The starting design is a nanobody modelled against an AN1-type zinc finger protein 1-like sequence from birds (Neognathae). It sits with its CDR loops and part of its framework over a largely hydrophobic patch of strand and helix.

Target sequence: TERIYFQVFLPKGNKEKSKPMFFCSKWSIGKVVDFAASIASLKNDNNKSTSQKLRLCHTASGEALPFEHTLETWLSDKAYPLYNGGNIILEYLDNDVLFIEDTESYFS

Starting design: QVQLQESGGGLVQAGGSLRLSCAASGNIDDDYFMGWYRQAPGKEREFVAGIIDGDTLYADSVKGRFTISRDNAKNTVYLQMNSLKPEDTAVYYCAAIDFDTGDWYWGQGTQVTVSS

Numbering is sequential along each chain and follows no antibody scheme. Binder F33 in CDR1 lies against target F22 and F35, while binder F99 in CDR3 nestles among target F22, F23, W27 and F35. From CDR2, I52 and L57 also meet target F22, and D55 forms a salt bridge with target R3. Framework residues Y37 and F47 rest on target S38 and I39, respectively. All structures and outcomes here come from computational prediction, not from laboratory measurement. Each candidate is made from, and compared with, the current lead, initially the starting design.

The first candidate, I52V/G102A/D103P, is a poorer predicted binder. Valine keeps the contacts with target R3 and F22, but CDR3 rearranges: the backbone hydrogen bond to target K31 passes from binder T101 to A102, and binder I97 and F99 leave target F35. Proline may constrain the loop unfavorably, though the three effects cannot be separated.

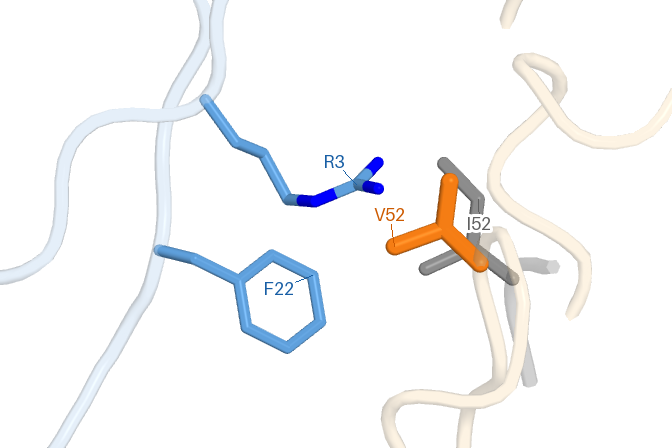
I52V beside target R3 and F22, with the old side chain in gray, the new one in orange and target residues in blue. Only one of the repeated predictions is pictured each time, with dashes for its possible hydrogen bonds; a bond that most other predictions lack is treated as absent in the text.

With F33L/I52S/G102L, predicted affinity decreases sharply. The binder can no longer be placed reliably, so its new contacts are unknown. Plausibly, removing an aromatic ring and a branched hydrocarbon uncovers target F22, while leucine may crowd the space beside target W27 and K31.

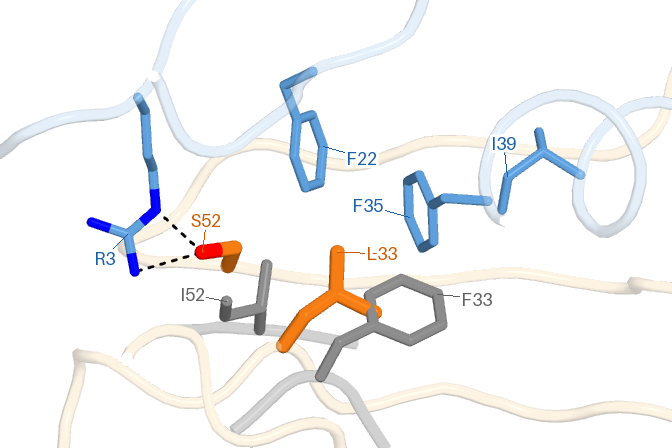
F33L and I52S with target R3, F22, F35 and I39.

L57F/F99Y gives a much poorer predicted binder. Binder F57 still touches target F22, and Y99 gains a hydrogen bond to that residue's backbone and a contact with target C24. However, Y99 loses target F35, and binder Y37 loses its hydrogen bond to target S38. Even a new salt bridge from binder D103 to target K31 apparently fails to compensate.

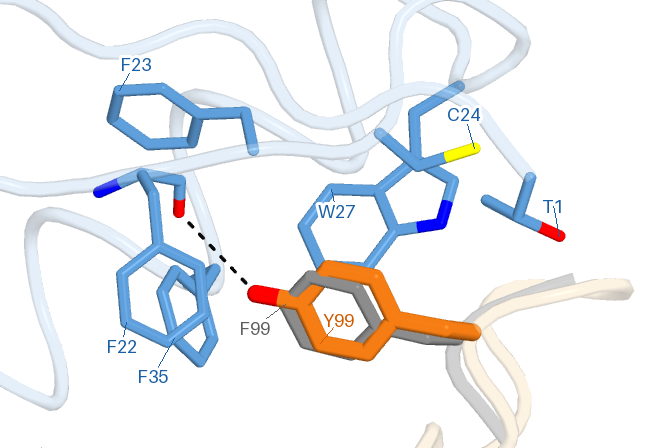
F99Y among target F22, F23, C24, W27 and F35.

Predicted affinity decreases with F33Y/T101S. Serine preserves the backbone hydrogen bond to target K31, whereas the ring at binder position 33 exchanges target F22 for I39. Binder F99 loses target F35, and the salt bridge to target R3 shifts from binder D55 to D31. The added hydroxyl may suit this nonpolar patch badly, but it is not tested alone.

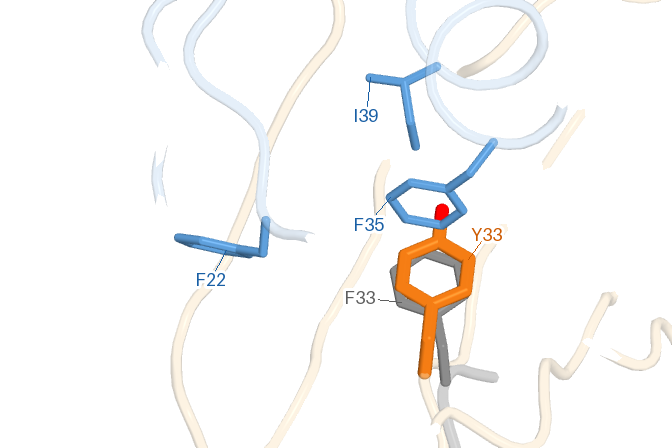
F33Y with target F22, F35 and I39.

W104Y leaves predicted affinity essentially unchanged. Tryptophan lies against target F35 and S38, while the smaller tyrosine only grazes F35. Either that packing matters little, or gains elsewhere, including a hydrogen bond from binder D55 to target Y5, offset its loss. The mutation is not kept.

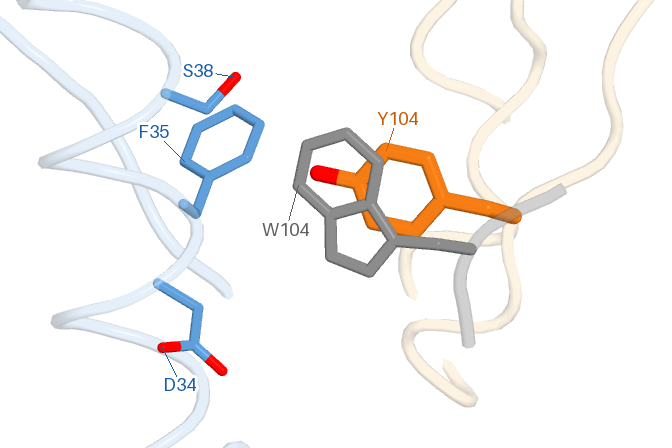
W104Y near target D34, F35 and S38.

The D103G candidate is a comparable predicted binder to the current lead. Aspartate only brushes target K31 and glycine has no lasting contact, suggesting that this side chain contributes little. The starting design remains the lead.

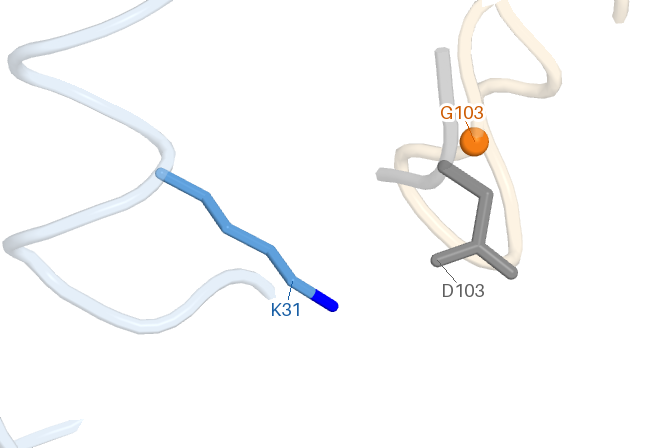
D103G beside target K31.

For L57E/T101Y/G102E, predicted affinity decreases greatly, and no dependable binding mode emerges. One glutamate replaces a leucine that covered target F22, and burying a charge against an aromatic face is generally costly. The larger CDR3 side chains near target K31 could also be responsible.

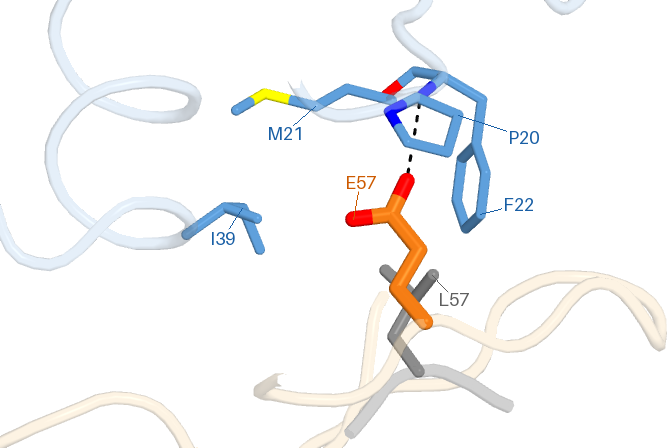
L57E with target P20, M21, F22 and I39.

I52R/D53N is a far poorer predicted binder. Its placement is too uncertain to read contacts from, but in the lead both positions lie near target R3. Adding a positive charge there while removing a negative one could cause repulsion, besides sacrificing isoleucine's fit against target F22.

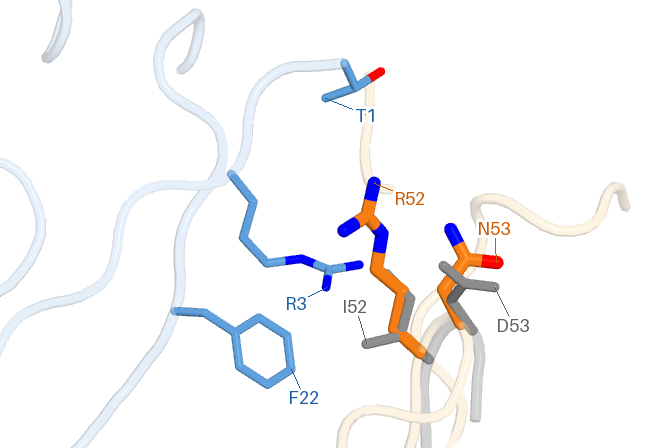
I52R and D53N near target T1, R3 and F22.

The single mutation F33M decreases predicted affinity. Methionine still reaches target F22 and F35, although binder Y37 no longer packs against target S38. Since position 33 keeps its partners, the likely difference is fit: a flat, rigid ring may complement two phenylalanines better than a flexible chain.

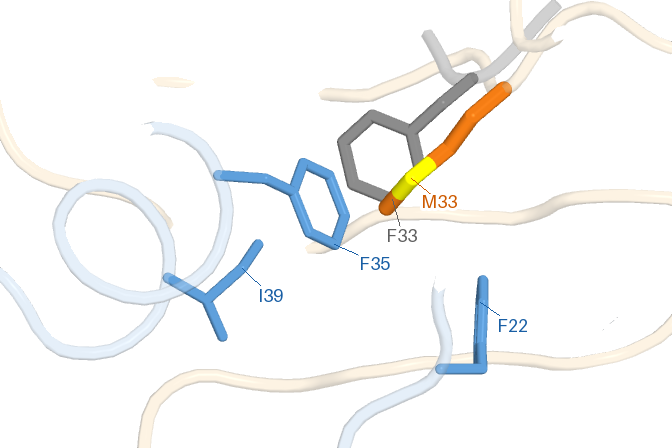
F33M with target F22, F35 and I39.

F33A/I97L yields a much poorer predicted binder, with no trustworthy arrangement of the complex. Alanine is probably too short to span target F22 and F35, consistent with a preference for phenylalanine here. The leucine also reshapes a side chain that touched target F35, so it may share the blame.

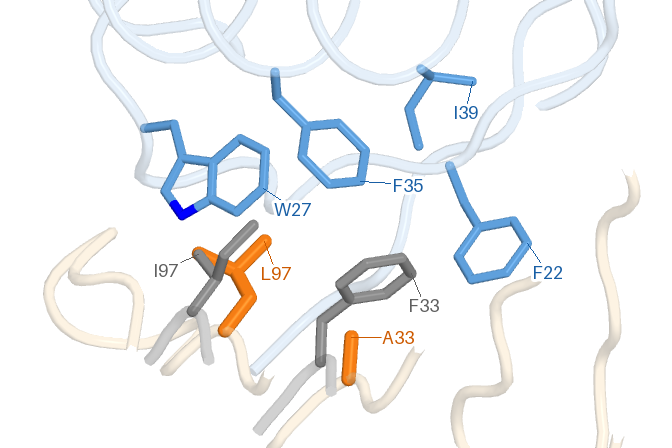
F33A and I97L with target F22, W27, F35 and I39.

With F99Y alone, predicted affinity decreases steeply, and the binder has no reliable position. One added hydroxyl is thus sufficient for a large loss, without L57F. The aromatic pocket of target F22, F23, W27 and F35 may have little tolerance for a longer, polar-tipped ring.

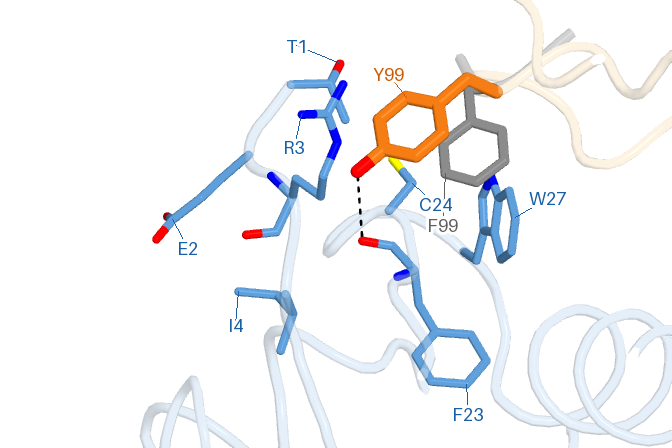
F99Y with nearby target residues, including R3, F23, C24 and W27.

F99I is also a far poorer predicted binder, again without a dependable model of the contacts. Isoleucine is nonpolar but shorter and branched. Together with the tyrosine result, this suggests that the pocket needs both the shape of a ring and a nonpolar edge.

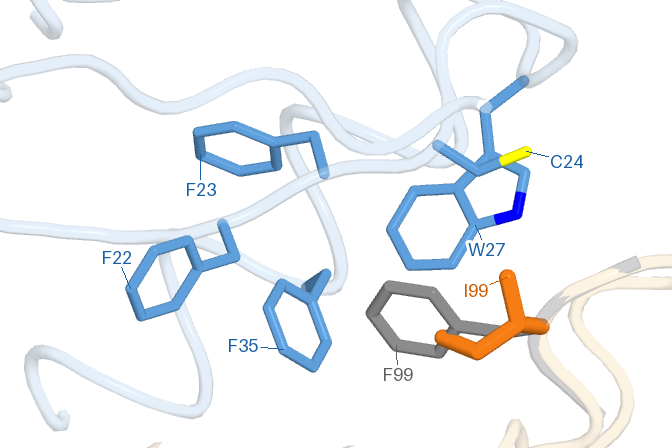
F99I among target F22, F23, C24, W27 and F35.

G102A on its own increases predicted affinity and becomes the current lead. Where glycine only skimmed target W27 and K31, alanine packs against both. Binder F33 also gains target I39, and binder D55 gains target Y5 and F22, but these contacts appeared with D103G without benefit. The likelier explanation is that the methyl group fills a small gap or steadies the loop. In the first candidate, the accompanying mutations apparently masked this advantage.

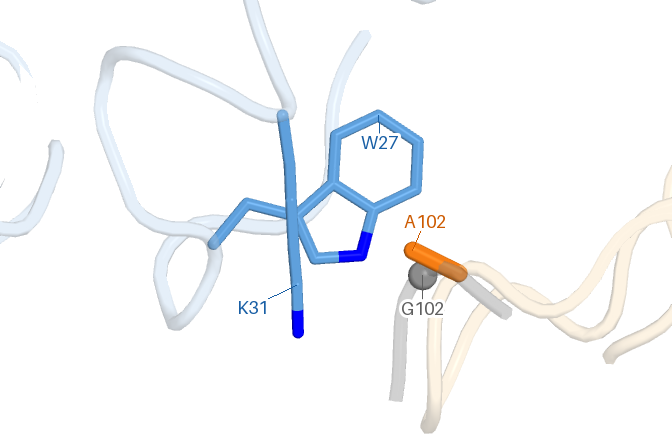
G102A beside target W27 and K31.

Adding D31N/I97V produces a better predicted binder. Binder position 31, previously without a stable partner, now lightly touches target T1 and R3. Valine only grazes target W27 and F35, whereas isoleucine packed against the latter. These marginal contacts do not explain the gain, and both mutations are carried forward with G102A.

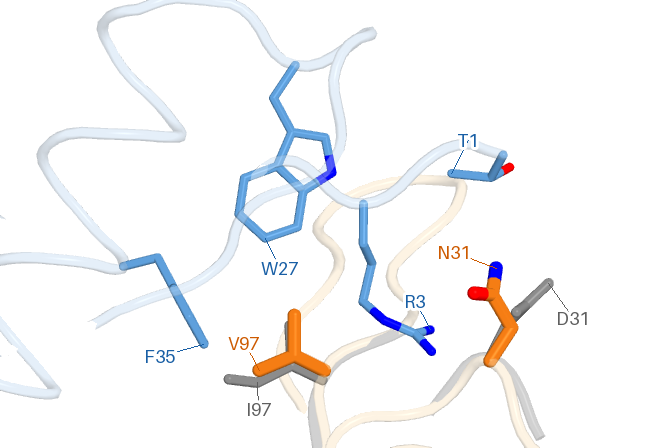
D31N and I97V with target T1, R3, W27 and F35.

With I52L/G54D/Y58W, predicted affinity increases, and all three mutations join the current lead. Leucine retains target R3 and F22, binder position 54 still has no persistent contact, and tryptophan keeps the lead's backbone hydrogen bond to target K19. Binder F99 trades a contact with target R3 for one with C24. This hints at a subtle reseating, but no single mutation can be credited.

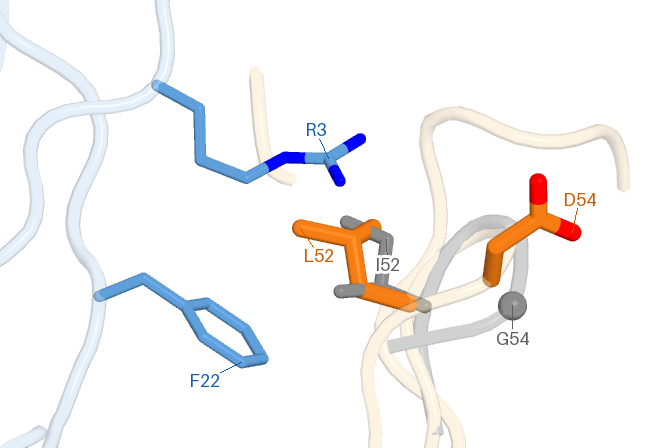
I52L and G54D near target R3 and F22.

L52P/D55Y/T101I is a much poorer predicted binder. Tyrosine contacts target Y5, M21 and F22 but gives up aspartate's salt bridge to target R3 and hydrogen bond to target Y5, both of which binder D54 takes over. Proline and isoleucine keep their predecessors' partners, while binder F33 loses target F22. Disturbed aromatic packing or a proline-strained CDR2 could account for the loss.

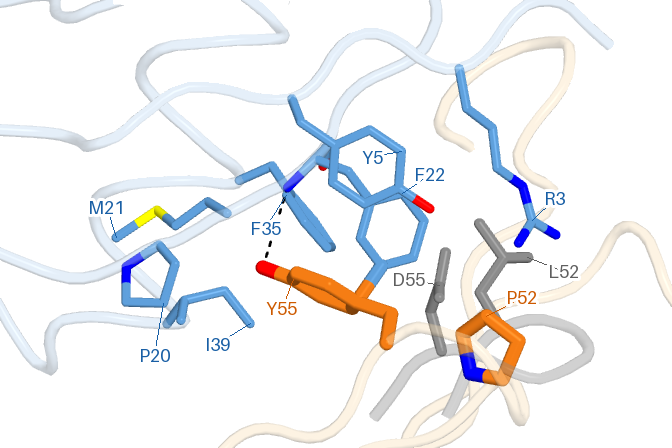
L52P and D55Y with target residues including R3, Y5, M21 and F22.

The best design overall is therefore D31N/I52L/G54D/Y58W/I97V/G102A, a far better predicted binder than the start, with a confidently modelled interface.

Final design: QVQLQESGGGLVQAGGSLRLSCAASGNIDDNYFMGWYRQAPGKEREFVAGILDDDTLWADSVKGRFTISRDNAKNTVYLQMNSLKPEDTAVYYCAAVDFDTADWYWGQGTQVTVSS

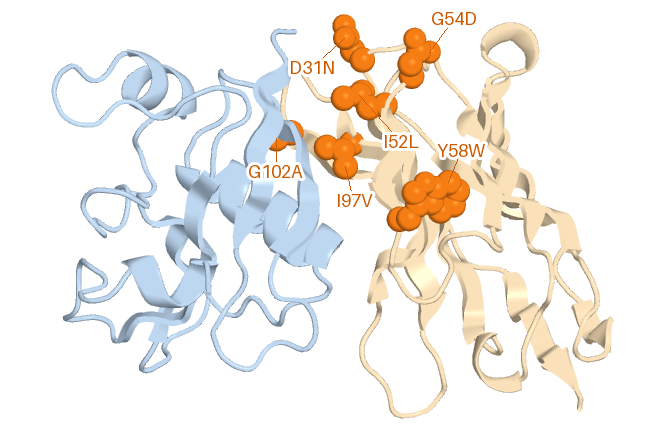
The final complex, with the target in pale blue, the binder in pale orange and side chains that differ from the start as orange spheres.

Against this target, the predictions favor a core of two binder phenylalanines: F99 in the pocket of target F22, F23, C24, W27 and F35, and F33 across target F22, F35 and I39. Around them, they favor aliphatic side chains at binder positions 52 and 57 to cover target F22, and a small alanine at 102 against target W27 and K31. The best design also keeps binder D55 paired with target R3 and Y5, framework Y37 and F47 on the target helix, and backbone hydrogen bonds from binder W58 and T101 to target K19 and K31. Single mutations support the preferences at 33, 99 and 102, whereas those in CDR2 are inferred from combined changes. Binder positions 103 and 104 appear more tolerant.

The predictions argue against replacing either core phenylalanine, even with tyrosine. More tentatively, they disfavor a positive charge beside target R3, an acid at binder position 57, bulky residues at 102 and prolines in the contacting loops.